# Reading a Minibinder Interface, Mutation by Mutation

The target is a DUF4065 domain-containing protein from a Chloroflexota bacterium, possibly just one domain of it. The site combines helical surface with an adjoining loop.

Target sequence: MTTFKPFTEELAEVKLRELLIYLCERRITARSFGTSQLNTLLCLSDFLHYRRYGESITGAEYVVAEHGPWLVKFELHLDPLIDDGKIVIQSSDLGGFTQYRPMALASADLFGFNGAEIATAEQVLRATEDQSASELGDLAHSLTRWRNGNLGDPLPYELALDTQSG

Starting minibinder, 82 residues: MDKELKEKLESFAKDFKEEGVDDVEATYIIYRQLFNQFRKRKGKASEEELENMKENILDILIAMRPDDEEFIKKAKEFLKKQ

Co-folded model of the target and the binder:
């Protein structure tokens, strides 16, 4: 029995990092774009692609969080992007609470994606451009049923296939 | 131009057609990303930088079909909305 890194696992990690950069890049001018919205857009992209093709874009796993779906080990995936100077998190203290804005410092490399994956992400970006936090939560609920779960519960991809029940 | 890059862009164009993404939109997505990759500045793009990007993309679209006035009109209308 030999130990090796499977090709798909390495490609999945590269794609996850590049999609994070891409989403931040595409929302660089959005004042309300924070880490919650980043996690929601990432999840929508993966779940919508899974619904269409039976595969996620990134292979990432998601859990229920306070404001929507949340990428499992989000900080561990984000930290290398910060360390490499690809993303910066701006924090500001407005009205007694802290806002965290992930901002792209580099452009995503799309080489690891196919066009169907990019088309799915672009559809998500277009559909969410003018949405409130509540509307984003509703959109995510339609694919993930995240409001039906408790904090920390996993969101299995199979939920994206059931659009009529919760 | 790198052959590998050219083949990848052609693959994107094929996939975009299969997904029903129209040629103007597909070209905008691809060249926006290429333009951003060569941009020196990081962080937020200024309004001037965004308009310059759109002008460069329009120039590319016109170069693709310089005598197709309907396509050029469609490209201008599309970019105005972006």
């Amino acid at each position: 029995m030999t130990t090796f890194k499977p090709f798909t696992e390495e490609l999945a990690e590269v794609k996850l990092r590049e999609l994070l950069i891409y989403l931040c890049e595409r929302r660089i001018t959005a004042r309300s774009f924070g880490t919650s919205q980043l996690n929601t857009l990432l999840c929508l992209s993966d779940f919508l692609h899974y619904r269409r093709y039976g595969e996620s874009i990134t292979g990432a796993e998601y859990v229920v969080a306070e404001h929507g779906p949340w990428l499992v080990k989000f900080e561990l995936h984000l930290d290398p992007l910060i360390d490499d100077g690809k993303i910066v998190i701006q924090s500001s203290d407005l009205g007694g609470f802290t806002q965290y804005r992930p901002m792209a410092l580099a452009s995503a490399d799309l080489f690891g994606f196919n066009g169907a994956e990019i088309a799915t992400a672009e559809q998500v970006l277009r559909a969410t451009e003018d949405q409130s936090a509540s509307e984003l939560g509703d959109l995510a609920h339609s694919l993930t049923r995240w409001r039906n779960g408790n904090l920390g519960d996993p969101l299995p991809y199979e939920l994206a296939l059931d659009t009529q029940s919760g | 131009m790198d052959k590998e890059l050219k083949e990848k862009l052609e693959s994107f164009a094929k996939d975009f057609k299969e997904e029903g993404v129209d040629d103007v939109e597909a070209t905008y997505i691809i060249y926006r990303q290429l333009f951003n990759q060569f941009r020196k500045r990081k962080g937020k793009a200024s309004e001037e930088e965004l308009e310059n990007m759109k002008e460069n993309i329009l120039d590319i679209l016109i170069a693709m079909r310089p005598d197709d006035e309907e396509f050029i009109k469609k490209a201008k209308e599309f970019l105005k909305k972006q």

Every structure and outcome here is computed, and none is measured. Mutations always refer to the binder, and each round is compared with the best design so far.

## Round 1

Problem: R32, in binder helix 2, hydrogen-bonds to target Y22 and salt-bridges target E122, but lies near the target's positive R26. Does R32→K loosen the predicted hold?

Solution: No, the predicted hold is about the same, and R32 stays. Lysine keeps no lasting contact, while binder I30 gains one with target L110. Losses and gains may roughly cancel.

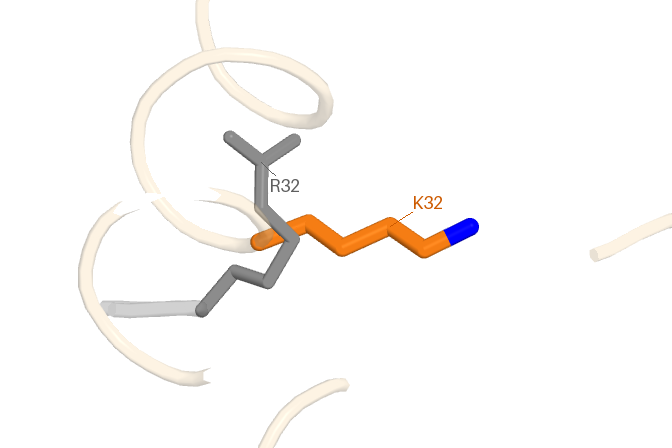
R32→K, with no target residue near enough to draw; close-ups show old side chains gray, new ones orange and target residues blue. Throughout, dashed lines are the polar contacts of just the one model drawn; some don't hold up in repeat predictions, and the text doesn't count them.

## Round 2

Problem: Binder Y28, in helix 2, has no lasting target contact. Would you expect Y28→F to help engagement?

Solution: Yes, it is predicted to help, and it is kept. Phenylalanine makes no lasting contact either, but binder L34 and R41 now meet target L110 and F111, respectively, while some other contacts fade. Removing the hydroxyl may subtly reseat the helix.

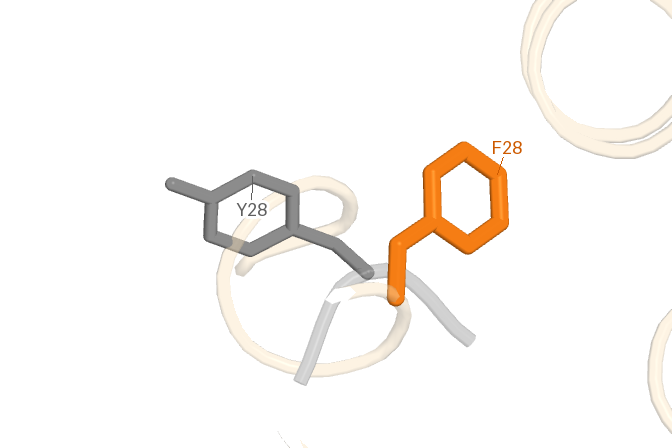
Y28→F, with no target residue near enough to draw.

## Round 3

Problem: Binder loop residue D23 grazes target R126. In helix 2, L34 rests against target L110 and F111, and Q37 against target D109. Does D23→L/L34→N/Q37→T do anything to predicted binding?

Solution: Yes, it weakens predicted binding greatly and is dropped. No reliable pose emerges. Polar asparagine plausibly suits that hydrophobic patch poorly, though the three mutations cannot be separated.

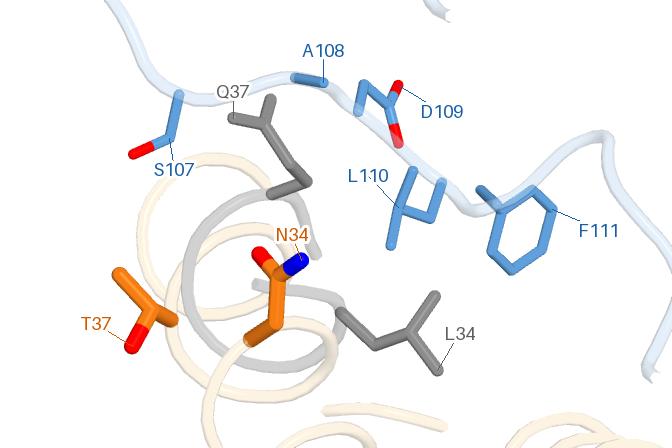
L34→N and Q37→T beside target residues S107 to F111.

## Round 4

Problem: D15, in binder helix 1, lies against target G115 and hydrogen-bonds to its backbone. Can D15→H be regarded as beneficial?

Solution: No, it is predicted to be highly detrimental, so D15 stays. The binder's placement becomes uncertain. A small carboxylate suits exposed backbone NH groups, whereas histidine's ring probably fits less well.

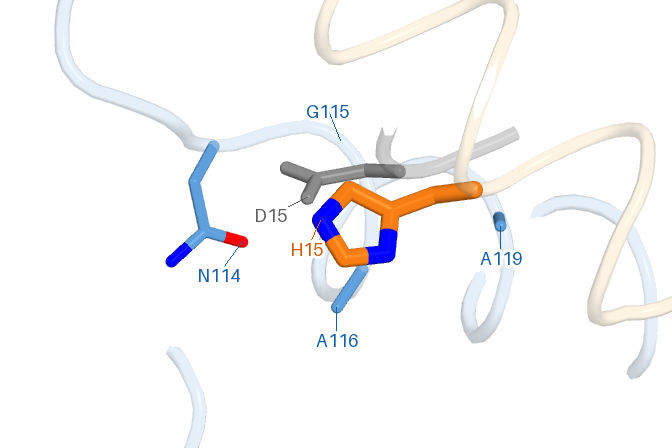
D15→H beside target N114, G115, A116 and A119.

## Round 5

Problem: In binder helix 1, F12 covers target F113, N114, G115 and I118, and F16 covers G115, I118 and A119. Binder Q37 touches target D109. Is F12→Y/F16→M/Q37→R enhancing, neutral or detrimental for predicted affinity?

Solution: Strongly detrimental in the prediction, and it is discarded. No dependable pose is found. An added hydroxyl, a lost ring or a long arginine could each disturb the fit.

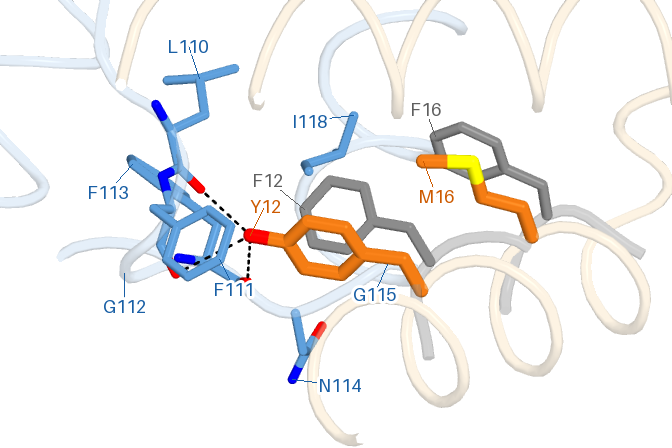
F12→Y and F16→M beside target residues L110 to G115 and I118.

## Round 6

Problem: Binder Q37 leans on D109 in the target's loop. Does Q37→N reduce the predicted hold?

Solution: No, the predicted hold becomes much firmer, and N37 is carried forward. It hydrogen-bonds to the backbone of target A108 and L110 and touches D109 and F111. Binder Q33 trades its target Y22 and E25 contacts for a bond to the A108 backbone, and binder R41 salt-bridges target D109. One methylene shorter, the amide apparently sits at the right distance from the loop.

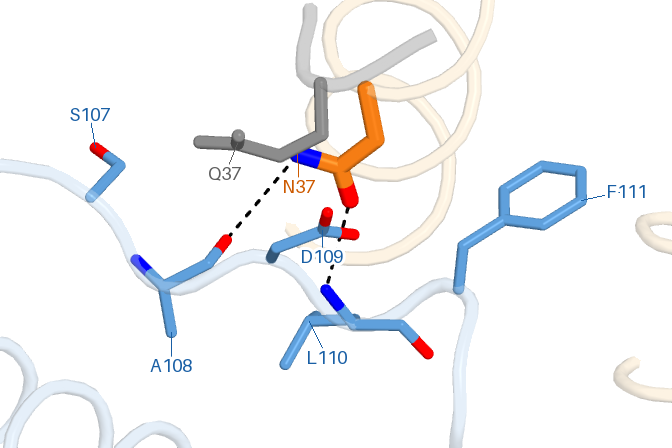
Q37→N beside target residues S107 to F111.

## Round 7

Problem: Binder D2, in a loop, and T27 and R39, in helix 2, lack persistent target contacts. Would you expect D2→N/T27→I/R39→Y to help engagement?

Solution: Yes, the model suggests it should, and all three are kept. The new residues make no persistent contacts either, so the interface does not explain the gain.

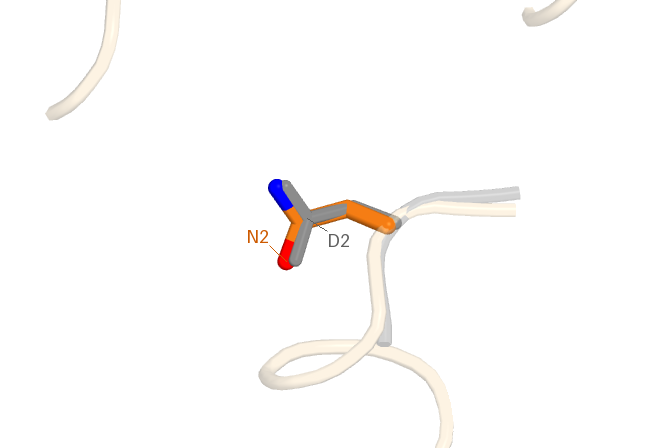
D2→N, with no target residue near enough to draw.

## Round 8

Problem: Binder Y31 and N36, in helix 2, and L61, in helix 3, currently make no stable target contact. Does Y31→F/N36→D/L61→M do anything to predicted binding?

Solution: Yes, it strengthens predicted binding, and the set is carried forward. None gains a stable contact. The binder's own packing may change, but the cause remains open.

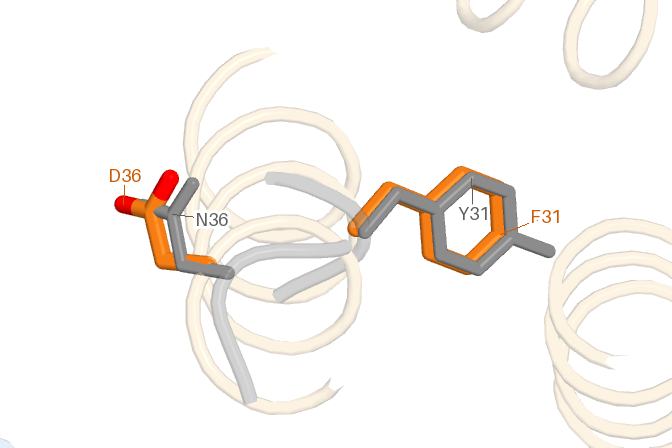
Y31→F and N36→D, with no target residue near enough to draw.

## Round 9

Problem: Binder F12 covers target F113 to G115 and I118. Binder D15 bonds to the target backbone at G115 and A116, and binder N37 at A108 and L110. Can F12→L/D15→E/N37→Q be regarded as beneficial?

Solution: No, it is very detrimental in the model and is dropped. Binder L12 and E15 lose steady contact, and Q37 merely brushes target S107 to D109. Similar chemistry apparently cannot replace shape and reach. Only position 37 has this exchange tested alone, in round 6, which also favors asparagine.

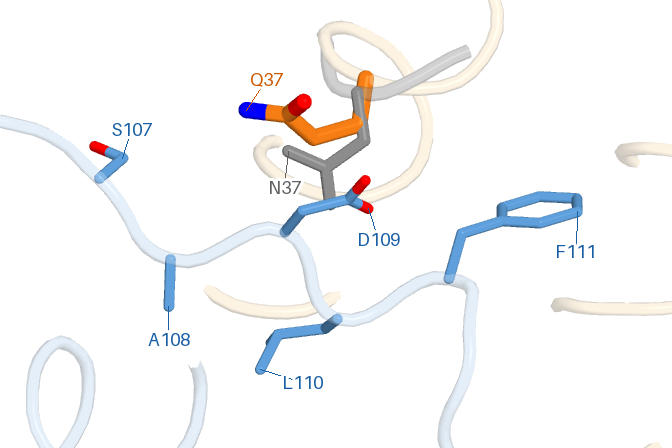
N37→Q beside target residues S107 to F111.

## Round 10

Problem: Binder F16 sits against target G115, I118 and A119. How would you classify F16→Y for predicted affinity: enhancing, neutral or detrimental?

Solution: Severely detrimental, by prediction, so F16 stays. The binder adopts another pose, with tyrosine out of steady contact. This nonpolar spot probably offers neither room nor a partner for a hydroxyl.

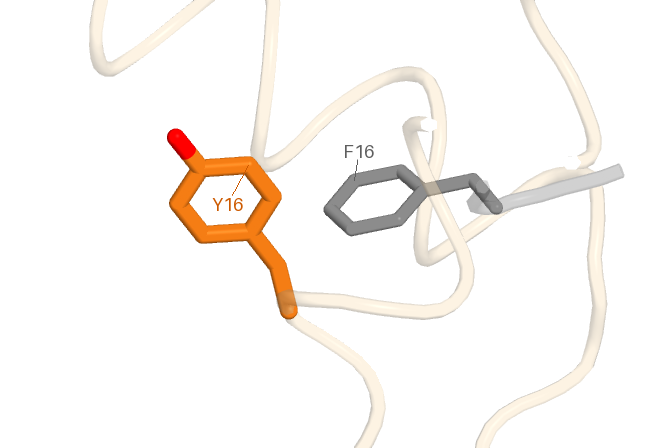
F16→Y, with the earlier binder superimposed on the new pose and no target residue near enough to draw.

## Round 11

Problem: K8, in binder helix 1, lies along target F111 and hydrogen-bonds to the backbone of F111 and F113. Does K8→I loosen the predicted hold?

Solution: Yes, the predicted hold is sharply reduced, and K8 stays. No convincing pose remains. Isoleucine offers hydrocarbon but no amine, suggesting that lysine's bonds to backbone carbonyls matter.

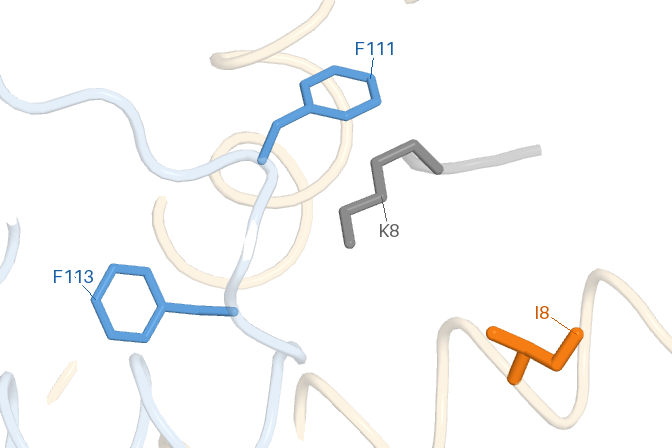
K8→I superimposed on the earlier pose, beside target F111 and F113.

## Round 12

Problem: Binder K8 bonds to the target's loop. In binder helix 2, I30 touches target I118 and E122, and F38 touches target F111. Would you expect K8→E/I30→T/F38→L to help engagement?

Solution: No, it should greatly hinder modelled engagement, and it is discarded. The pose is unresolved. Glutamate cannot replace lysine as a hydrogen-bond donor, and the other mutations shrink hydrophobic side chains; any could contribute.

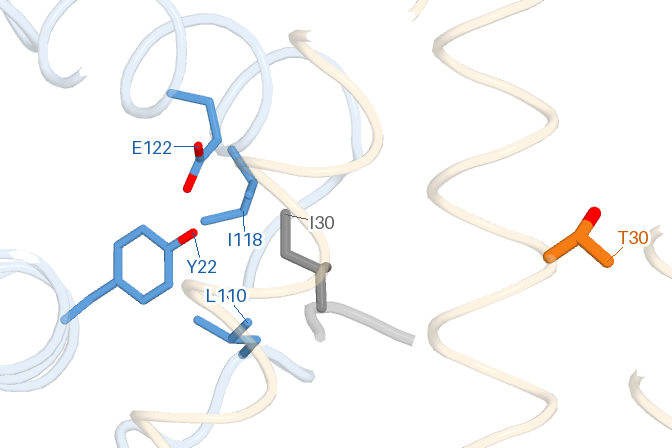
I30→T superimposed on the earlier pose, beside target Y22, L110, I118 and E122.

## Round 13

Problem: Q33, in binder helix 2, now hydrogen-bonds to target E25 and the A108 backbone and rests on L110. Does Q33→D do anything to predicted binding?

Solution: Yes, it weakens predicted binding drastically, so Q33 stays. The pose changes, and aspartate only skims target S107. It is shorter, lacks the amide donor and probably repels target E25.

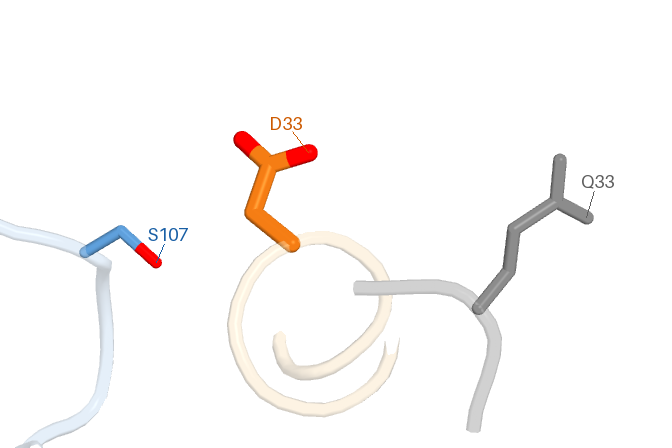
Q33→D near target S107, with the earlier binder superimposed on the new pose.

## Round 14

Problem: Binder K8 holds the target's loop backbone, binder F16 covers target G115, I118 and A119, and binder L34 meets target L110 and F111. Can K8→E/F16→I/L34→F be regarded as beneficial?

Solution: No, the computed effect is heavily detrimental, and it is dropped. Binder E8 hardly reaches target F111, I16 loses steady contact, and F34 retains only target L110. Binder N37 also loses its bond to the L110 backbone. The combined changes in charge and shape seem to unseat both helices.

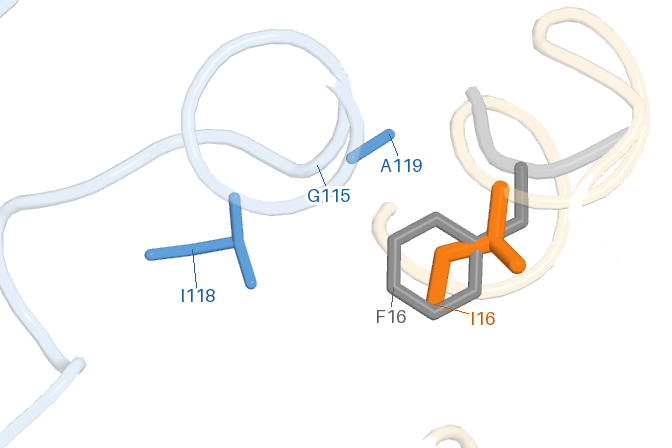
F16→I beside target G115, I118 and A119.

## Round 15

Problem: Binder F16 lies on the target helix around I118, binder N37 bonds to the target's loop backbone, and binder F38 touches target F111. Classify F16→N/N37→Q/F38→E for predicted affinity: enhancing, neutral or detrimental?

Solution: Predicted to be deeply detrimental, and it is discarded. In a different pose, binder N16 has no lasting contact, Q37 hydrogen-bonds to target S107, and E38 salt-bridges target R26. These polar contacts apparently cannot repay the lost aromatic packing and backbone bonds.

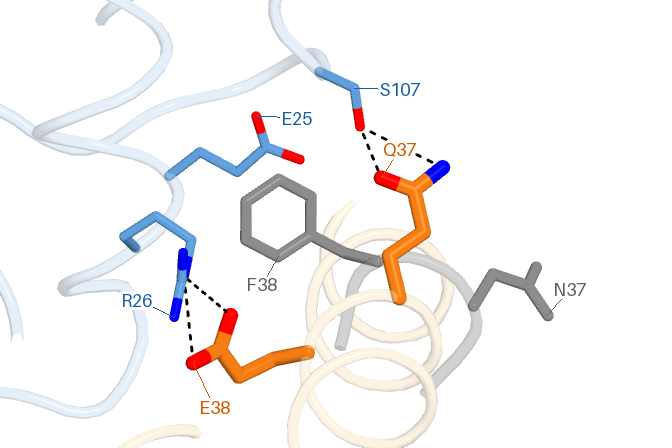
N37→Q and F38→E near target E25, R26 and S107, with the earlier binder superimposed on the new pose.

## What this target wants

The best design comes from round 8 and carries D2→N/T27→I/Y28→F/Y31→F/N36→D/Q37→N/R39→Y/L61→M. Its interface is confidently modelled, and its predicted binding is far better than the start's.

Final sequence: MNKELKEKLESFAKDFKEEGVDDVEAIFIIFRQLFDNFYKRKGKASEEELENMKENILDIMIAMRPDDEEFIKKAKEFLKKQ

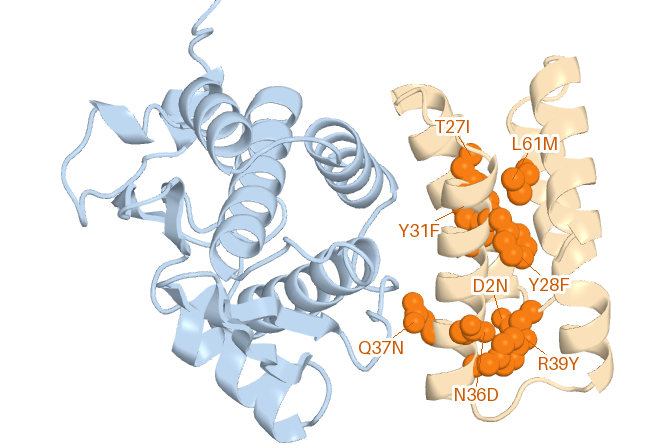
The final complex, with the target pale blue, the binder pale orange and side chains that differ from the start as orange spheres.

The predictions favor precise hydrogen bonds to the target's exposed backbone: binder lysine at 8 for F111 and F113, aspartate at 15 for G115 and A116, glutamine at 33 for A108, and asparagine at 37 for A108 and L110. Single mutations support each choice.

They also favor hydrophobic cover: binder F12 and F16 around target G115 and I118, I30 on target I118, and L34 and F38 on target F111. Of these, only F16 is tested alone. Binder E19 and R41 add modelled salt bridges to target R52 and D109, respectively, though neither is mutated.

The predictions argue against a hydroxyl at binder position 16, losing the amine at 8, histidine at 15, aspartate at 33 and a longer amide at 37. They favor preserving this interface while exploring positions outside it.